The target was acylphosphatase from Helicobacter, a small enzyme that hydrolyses acyl phosphates. The site comprised a glutamate-rich helix and the neighbouring β-strands, and the binder was a 123-residue nanobody.

Target sequence: MKKRCEFLIFGKVQGVGFRRFVKYRVDKLNEESKVLSGNVCNLSDGSVRVIAQGEEEALEKLCKILEIGPIKSEVERIQSREIDIDESLNDFEILR

Starting nanobody: QVQLQESGGGLVQAGGSLRLSCTTSGRTSSILTVSWFRQAPGEEREFVGAIRWATLRTDYADSVKGRFTISRDNAKNTFYLQMNSLKTEDTAVYYCAAEGIFRRGSGGEPDYWGQGTQVTVSS

Backbone model:
């Protein structure tokens, strides 16, 4: 069953290649078939937001990847929330 | 879909040690954080500490820092609260709790709770 989640990632997470890291890891998960769609962006409060849509197993894998983050990051906290499905989502993109 | 069960509570003398266990079952792949809380009679429930499932990073309330340690046994899906240098004010019901990935509410409270285990520290 497909779900959509908002992940808010707090800590030393901006200016450390976080958005590119997320895009790279999602592209790897999507190599054989599209299992995740959504986007990643920086927020003005210093956090990173990831919107992701897919099956629970794919979302669970993604969340664990986000907890680790790229080498230069320090992920202090992730706030996770299920949100309504967006049928228009096709790709995974870096926003702004 | 996640169940939590605490064990290991009991009576201990001040200055002593006690280890609580929290066994997790069900869809544990959906767990983000496991936490310990405590509640003394007539008091509000108080955060004790938390451990992140993926990274094992821990965080503690100031009142227990240096005395309490949270850890995980990967083989058994079991989390521990090691309590050292216990004081009478540590007397409470201790709860294991978990925050999941798939939550709809806006609350900051854990999604899953155990039944609690009594810890009594005598002088």
């Amino acid at each position: 069953m497909k779900k959509r989640c908002e992940f808010l990632i707090f800590g030393k997470v901006q200016g450390v290649g976080f958005r590119r890291f997320v895009k790279y890891r999602v592209d790897k998960l999507n190599e054989e078939s599209k299992v995740l769609s959504g986007n990643v962006c920086n927020l003005s409060d210093g956090s990173v937001r990831v919107i992701a849509q897919g099956e629970e197993e794919a979302l669970e894998k993604l969340c664990k990847i986000l907890e680790i983050g790229p080498i230069k990051s320090e992920v202090e906290r992730i706030q996770s929330r299920e949100i309504d499905i967006d049928e228009s989502l096709n790709d995974f993109e870096i926003l702004r | 879909q996640v169940q939590l069960q605490e064990s290991g509570g009991g009576l201990v003398q001040a200055g002593g040690s006690l280890r609580l266990s929290c066994t997790t079952s069900g869809r544990t792949s959906s767990i983000l954080t496991v936490s310990w809380f405590r509640q003394a009679p007539g008091e509000e429930r108080e955060f004790v500490g938390a451990i992140r499932w993926a990274t094992l990073r821990t965080d503690y309330a100031d009142s227990v820092k240096g005395r309490f340690t949270i850890s995980r046994d990967n083989a058994k899906n079991t989390f521990y609260l090691q309590m050292n240098s216990l004081k009478t004010e540590d007397t409470a019901v201790y709860y294991c709790a978990a925050e999941g990935i798939f939550r709809r509410g806006s609350g900051g409270e854990p999604d899953y709770w155990g039944q609690g285990t009594q810890v009594t520290v005598s002088s």

All structures and binding outcomes were predicted by computer, not measured. Numbering is sequential along each chain and follows no antibody scheme. Each variant was made from, and compared with, the template, the best design up to that point.

## Variant 1

With serine 30 to aspartate, threonine 55 to serine and glycine 100 to aspartate, the binder was predicted to underperform the starting template by far. In CDR2, Thr55 had rested on target Glu67, while the other two positions had made little contact. No reliable pose emerged, so repulsion between the new carboxylates and the acidic helix was only a possible explanation.

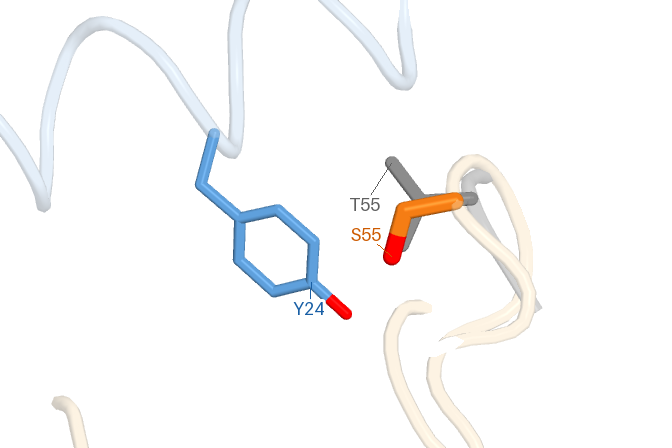
Threonine 55 to serine near target Tyr24, with the old binder overlaid on the new pose (old side chain gray, new orange, target residues blue). Throughout, dashed lines are the polar contacts of just the one model drawn; the text follows the consensus of the predictions, so the two can differ.

## Variant 2

The net result of arginine 27 to lysine, threonine 55 to tyrosine and isoleucine 101 to aspartate was far poorer predicted binding. In CDR1, Arg27 had formed salt bridges with target Glu56 and Glu60; in CDR3, Ile101 had lain against target Phe7, Glu60 and Cys63. Burying a charge there was probably costly, but the variant could not be placed with confidence.

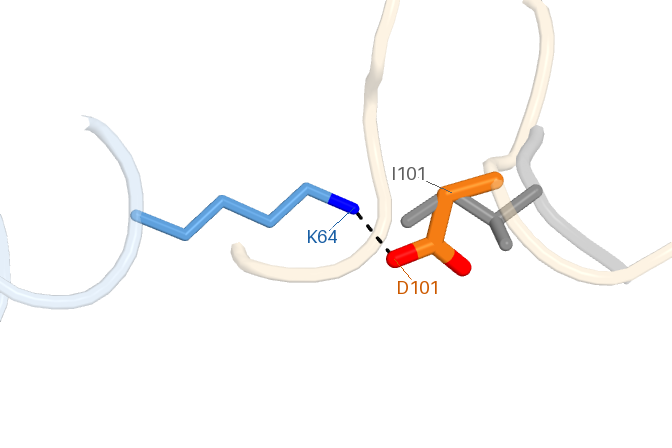
Isoleucine 101 to aspartate near target Lys64, with the old binder overlaid on the new pose.

## Variant 3

Changing isoleucine 101 to tyrosine and glycine 105 to aspartate pushed predicted binding sharply downward, again leaving the pose uncertain. Gly105 had only grazed target Arg81, whereas Ile101 had combined packing with a backbone hydrogen bond to target Ser80. Tyrosine may have been too bulky for that space.

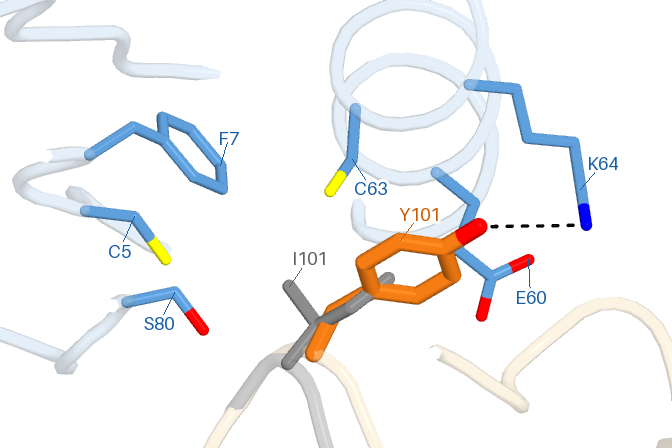
Isoleucine 101 to tyrosine among target Phe7, Glu60, Cys63 and Ser80.

## Variant 4

Bearing leucine 32 to isoleucine and threonine 55 to serine, the binder was predicted to bind more strongly, and it became the template. Residue 32 moved from target Glu67 to Cys63, plausibly a better partner for a hydrocarbon side chain. Ser55 stayed against target Glu67, to which binder Ala54 gained a backbone hydrogen bond.

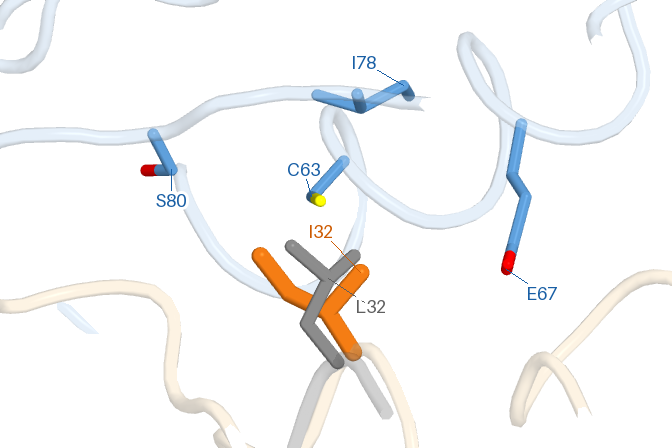
Leucine 32 to isoleucine with target Cys63, Glu67, Ile78 and Ser80.

## Variant 5

Assessed with isoleucine 32 to alanine and glycine 105 to serine, the binder underperformed the template in the prediction. Neither new residue held a steady contact, alanine presumably being too short to reach target Cys63. The pose shifted, and new polar bonds to target Lys64 and Glu67 apparently did not repay the losses.

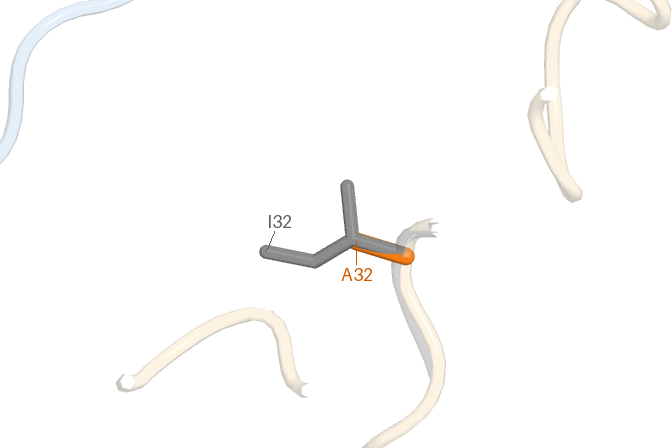
Isoleucine 32 to alanine, with the old binder overlaid on the new pose and no target residue near enough to draw.

## Variant 6

The outcome of arginine 52 to tyrosine and serine 106 to phenylalanine was improved predicted binding, and both were kept. Arg52 had hydrogen-bonded to the backbone of target Glu76; Tyr52 bonded to that of Ile78 and lay against target Glu67 and Arg77. Where Ser106 had lacked a partner, Phe106 covered target Glu6, Leu8, Gln79, Ser80 and Arg81. The surface buried by the two rings seemingly outweighed the loss of binder Arg104's salt bridges to target Glu82 and Asp84.

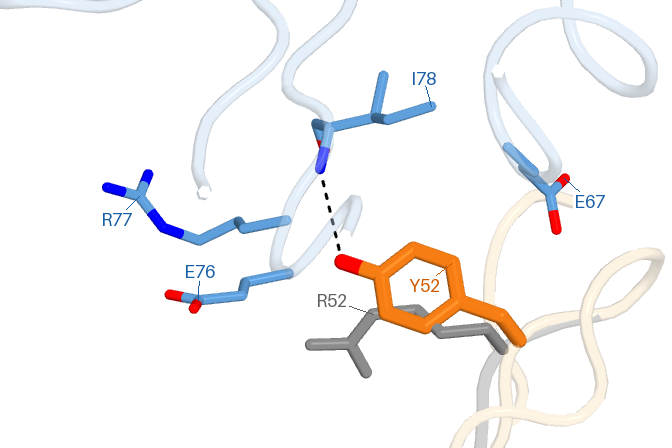
Arginine 52 to tyrosine with target Glu67, Glu76, Arg77 and Ile78.

## Variant 7

Together, glutamate 99 to arginine, glycine 107 to serine and glycine 108 to aspartate moved predicted binding upward, and all three entered the template. These CDR3 positions had scarcely engaged the target. Now Arg99 hydrogen-bonded to the backbone of target Ile78, while Asp108 and the Ser107 backbone bonded to target Gln79. Replacing two glycines may also have stiffened the loop.

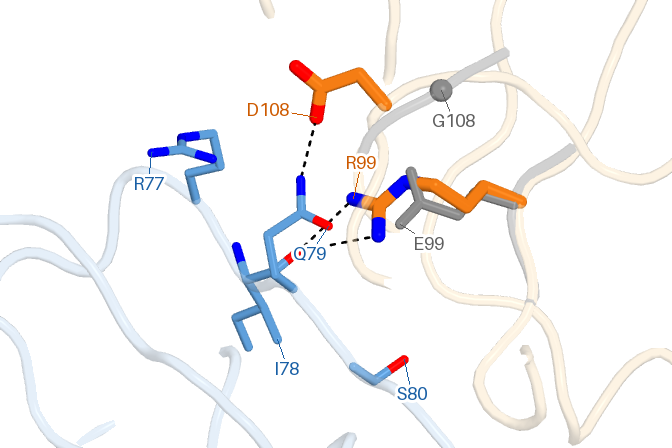
Glutamate 99 to arginine and glycine 108 to aspartate along target Arg77, Ile78, Gln79 and Ser80.

## Variant 8

Carrying tyrosine 52 to arginine, phenylalanine 106 to serine and serine 107 to glycine, the binder was expected to bind far less strongly. Arg52 formed a salt bridge with target Glu67, but the broad contact of Phe106 vanished, as did both hydrogen bonds to target Gln79. Added charge pairing appeared a poor substitute.

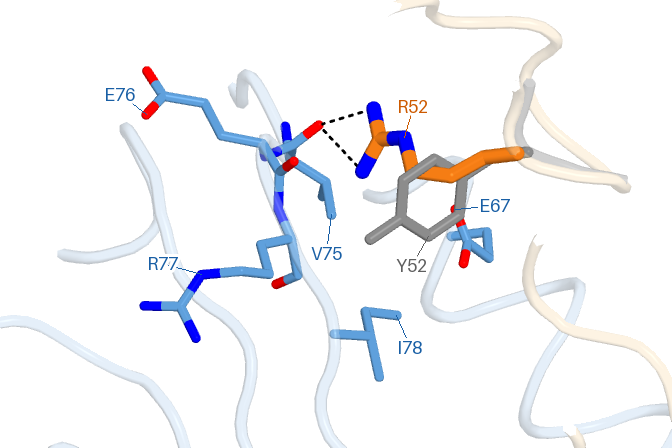
Tyrosine 52 to arginine with target Glu67, Val75, Glu76, Arg77 and Ile78.

## Variant 9

With serine 29 to tryptophan and arginine 103 to histidine, the binder was computed to fall far short of the template. Residue 29 lost its hydrogen bond to target Glu60, a natural partner for a hydroxyl, and binder Ser107 released target Gln79. His103 preserved the backbone pairing with target Glu82. These modest differences did not fully explain so large a drop.

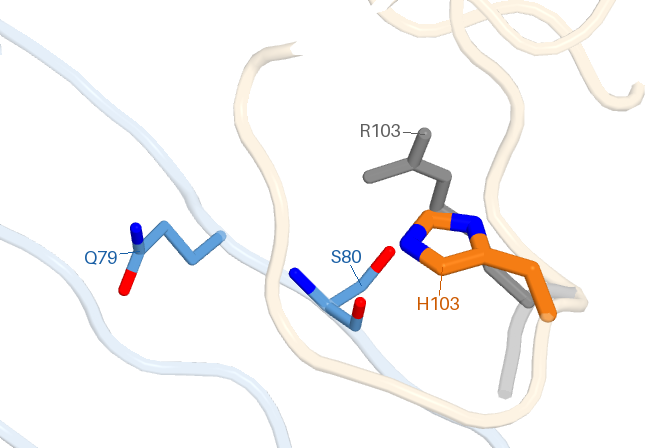
Arginine 103 to histidine near target Gln79 and Ser80.

## Variant 10

The result of serine 29 to aspartate and tyrosine 52 to threonine was poorer predicted binding. Asp29 gave up the hydrogen bond to target Glu60 and brought a like charge near it. Thr52 still touched target Glu67 but was apparently too short to reach Arg77 or the Ile78 backbone.

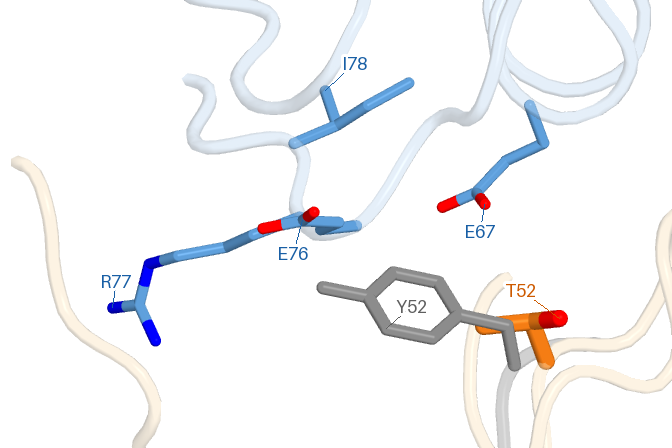
Tyrosine 52 to threonine with target Glu67, Glu76, Arg77 and Ile78.

## Variant 11

Changing isoleucine 32 to histidine and phenylalanine 106 to glutamine drove predicted binding steeply downward. His32 left target Cys63 for a hydrogen bond to the target's Ile78 backbone, which binder Arg99 relinquished. Gln106 merely brushed target Arg81, and both bonds to target Gln79 disappeared. Polar groups seemed unable to replace the nonpolar packing.

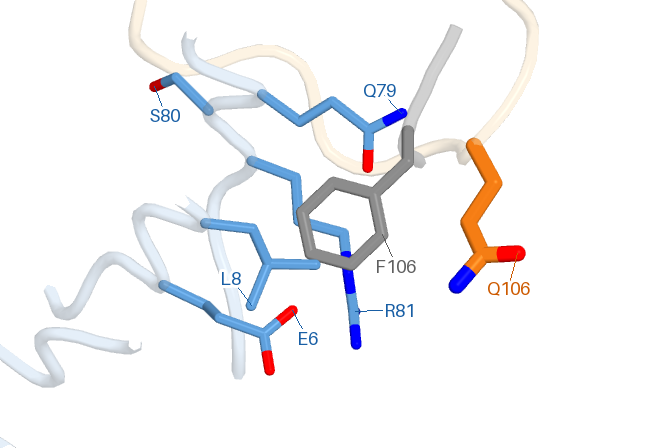
Phenylalanine 106 to glutamine with target Glu6, Leu8, Gln79, Ser80 and Arg81.

## Variant 12

Bearing alanine 54 to lysine and arginine 99 to tryptophan, the binder was predicted to bind much less strongly. Lys54 added contact with target Ile68, though it put a positive charge beside target Lys64. Trp99 lost the bond to target Ile78, and binder Ser107 and Asp108 let go of target Gln79, suggesting a loosened CDR3.

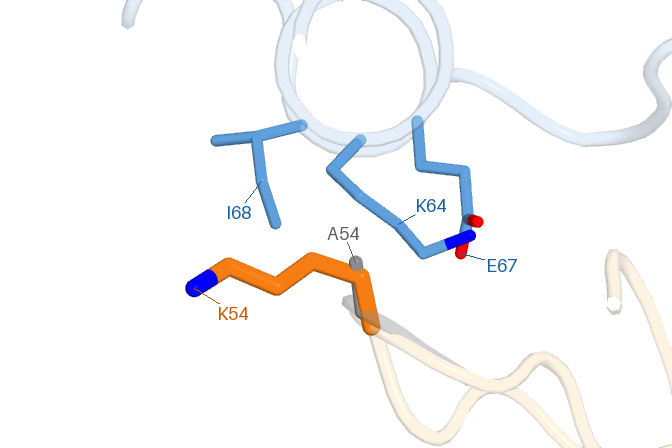
Alanine 54 to lysine with target Lys64, Glu67 and Ile68.

## Variant 13

Assessed with serine 55 to valine, arginine 57 to histidine and phenylalanine 106 to leucine, the binder trailed far behind the template in predicted binding. Val55 lost a backbone hydrogen bond to target Glu67, His57 hardly reached target Glu76, and binder Tyr52 lost its bond to target Ile78. Leu106 retained only target Arg81, hinting that nonpolar character alone could not replace a flat ring.

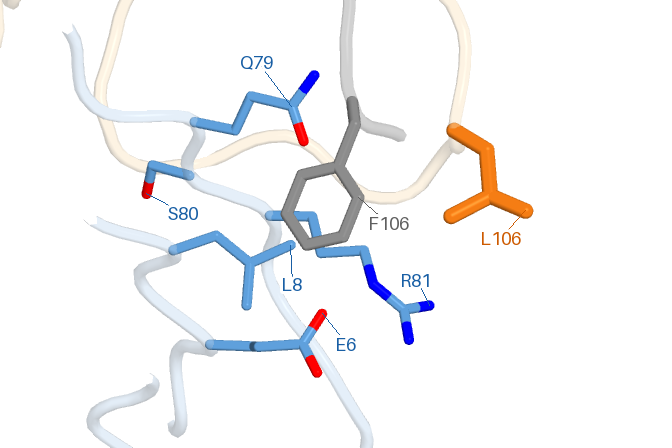
Phenylalanine 106 to leucine with target Glu6, Leu8, Gln79, Ser80 and Arg81.

## Variant 14

On balance, glycine 105 to glutamate and serine 107 to asparagine left predicted binding about the same, and the template stood. Residue 105 still only skimmed target Ser80 and Arg81. Asn107 kept the bond to target Gln79, presumably because it ran through the binder's backbone.

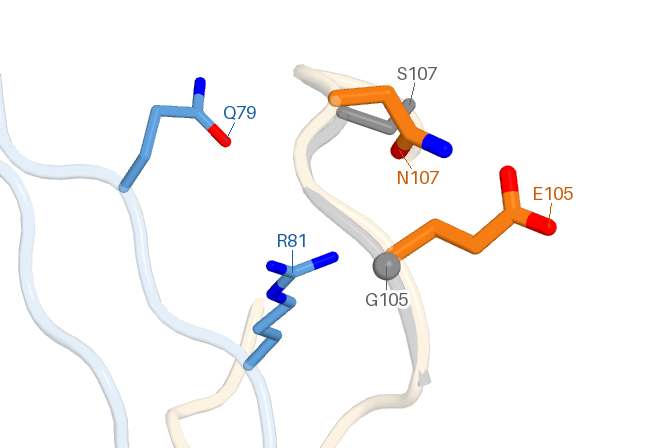
Glycine 105 to glutamate and serine 107 to asparagine near target Gln79 and Arg81.

## Variant 15

Changing arginine 99 to asparagine and phenylalanine 106 to glutamine pushed predicted binding downward. The shorter Asn99 did not reach target Ile78, Gln106 kept only a glancing contact with target Arg81, and both bonds to target Gln79 were lost. The decline was smaller than in variant 11, suggesting that His32 had contributed there.

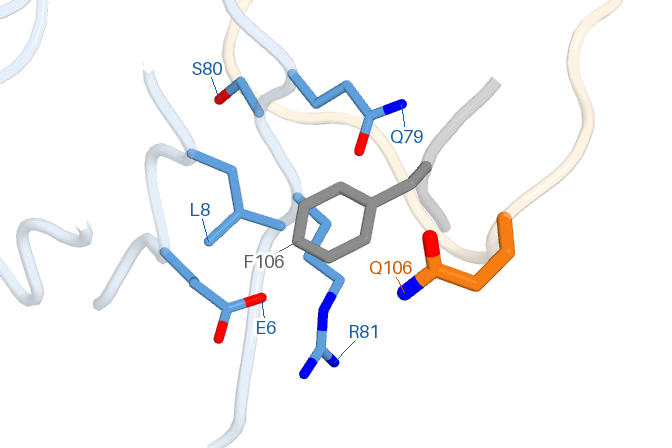
Phenylalanine 106 to glutamine beside target Glu6, Leu8, Gln79, Ser80 and Arg81.

## Variant 16

Carrying tyrosine 52 to arginine and phenylalanine 106 to serine, the binder was expected to bind far less strongly. Arg52 hydrogen-bonded to the backbone of target Glu76, and Ser106 used its own backbone to bond to target Gln79, but most of the rings' packing was gone. Ser107 was retained, unlike in variant 8, so these two changes together sufficed for a large loss.

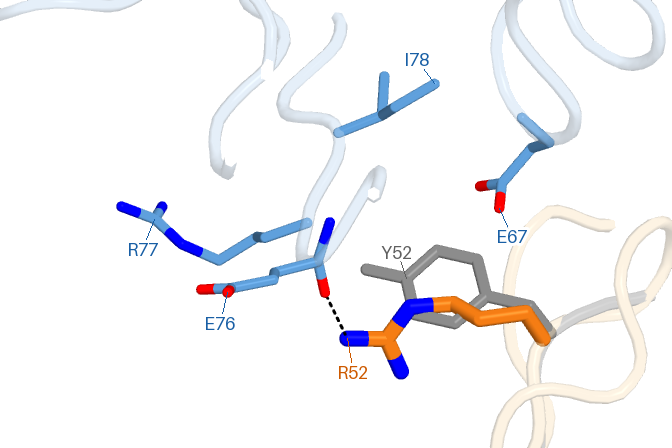
Tyrosine 52 to arginine beside target Glu67, Glu76, Arg77 and Ile78.

## Variant 17

With alanine 54 to phenylalanine and arginine 99 to phenylalanine, the binder was predicted to underperform the template. Phe54 traded packing against target Glu67 for Ile68. Phe99, whose side chain cannot donate a hydrogen bond, lost target Ile78, and the bonds to target Gln79 again disappeared.

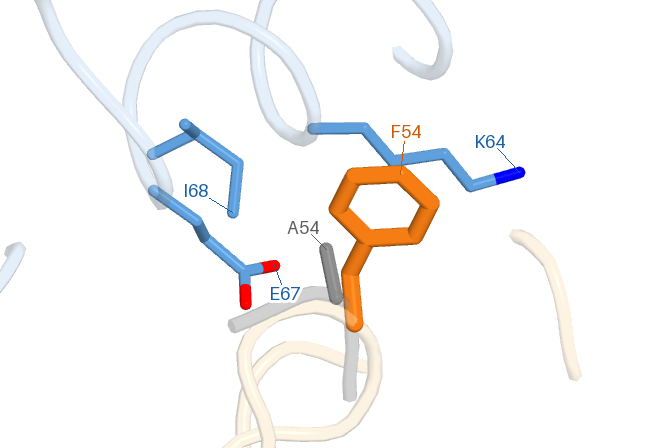
Alanine 54 to phenylalanine with target Lys64, Glu67 and Ile68.

## Variant 18

The net effect of alanine 54 to tryptophan, arginine 99 to histidine and serine 107 to asparagine was poorer predicted binding. Trp54 kept alanine's contacts with target Lys64 and Glu67, but His99 and Asn107 held no lasting ones. Asn107 had bonded to target Gln79 in variant 14, whereas every variant replacing Arg99 lost both Gln79 bonds, so the arginine probably helped position the loop.

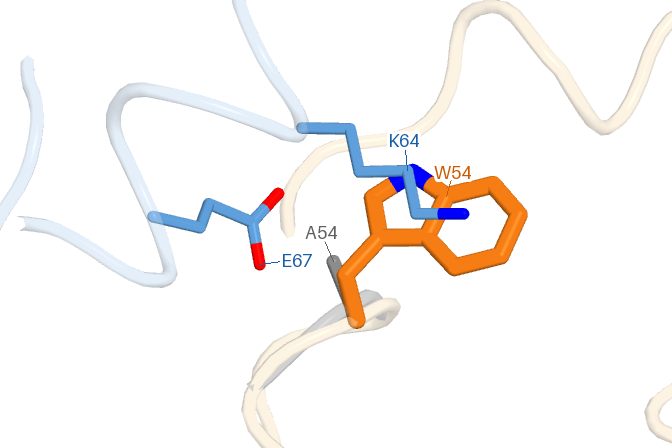
Alanine 54 to tryptophan with target Lys64 and Glu67.

## Variant 19

Together, tyrosine 52 to arginine, phenylalanine 106 to serine and aspartate 108 to glycine sent predicted binding sharply downward. Ser106 only grazed target Arg81, and Gly108 could not hold target Gln79. Salt bridges from binder Arg52 to target Glu67 and from binder Arg104 to target Asp84 again seemed insufficient compensation.

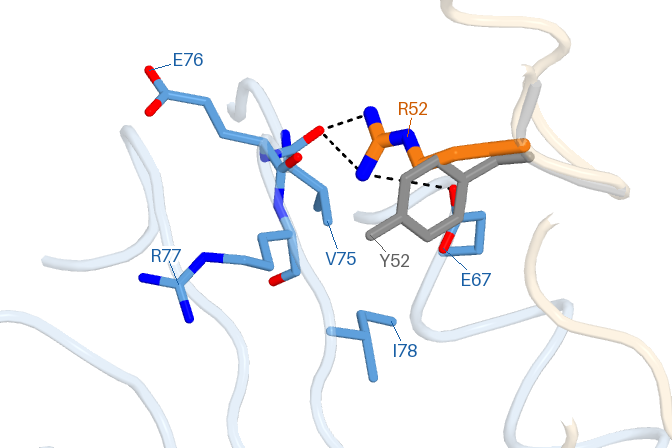
Tyrosine 52 to arginine among target Glu67, Val75, Glu76, Arg77 and Ile78.

## What the predictions favored

The best design was variant 7, which accumulated the changes of variants 4, 6 and 7 and was predicted to bind far better than the start, with a confidently modelled interface.

Final sequence: QVQLQESGGGLVQAGGSLRLSCTTSGRTSSIITVSWFRQAPGEEREFVGAIYWASLRTDYADSVKGRFTISRDNAKNTFYLQMNSLKTEDTAVYYCAARGIFRRGFSDEPDYWGQGTQVTVSS

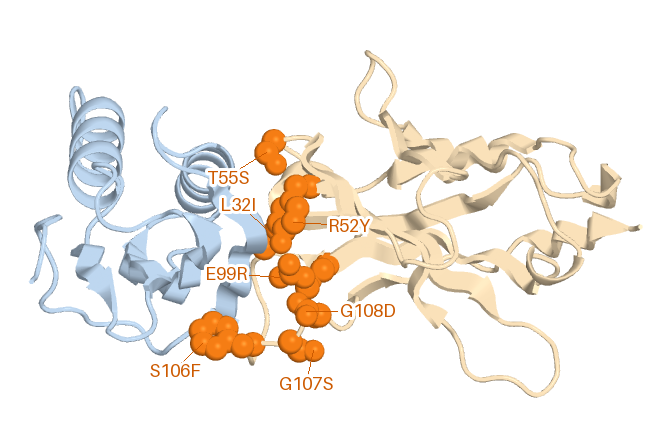
The final complex, with the target pale blue, the binder pale orange and the side chains that differ from the start as orange spheres.

Along the target's helix, the predictions favored nonpolar binder residues, Ile32 and Ile101, around target Cys63, with binder Arg27 and Ser29 offering a positive charge and a hydroxyl to the glutamates. Binder Phe102 packed broadly nearby but was never varied, and the small Ala54 and Ser55 lay against target Glu67.

Along the strands, they favored aromatic rings at binder positions 52 and 106, although neither was tested alone. They also favored a long hydrogen-bond donor, Arg99, reaching the backbone of target Ile78, with binder Ser107 and Asp108 holding target Gln79.

Binder positions 105 and 107 tolerated some change. The predictions disfavored variants that exchanged the rings for polar or smaller residues, replaced either isoleucine or Arg99, or added aspartate near the acidic helix.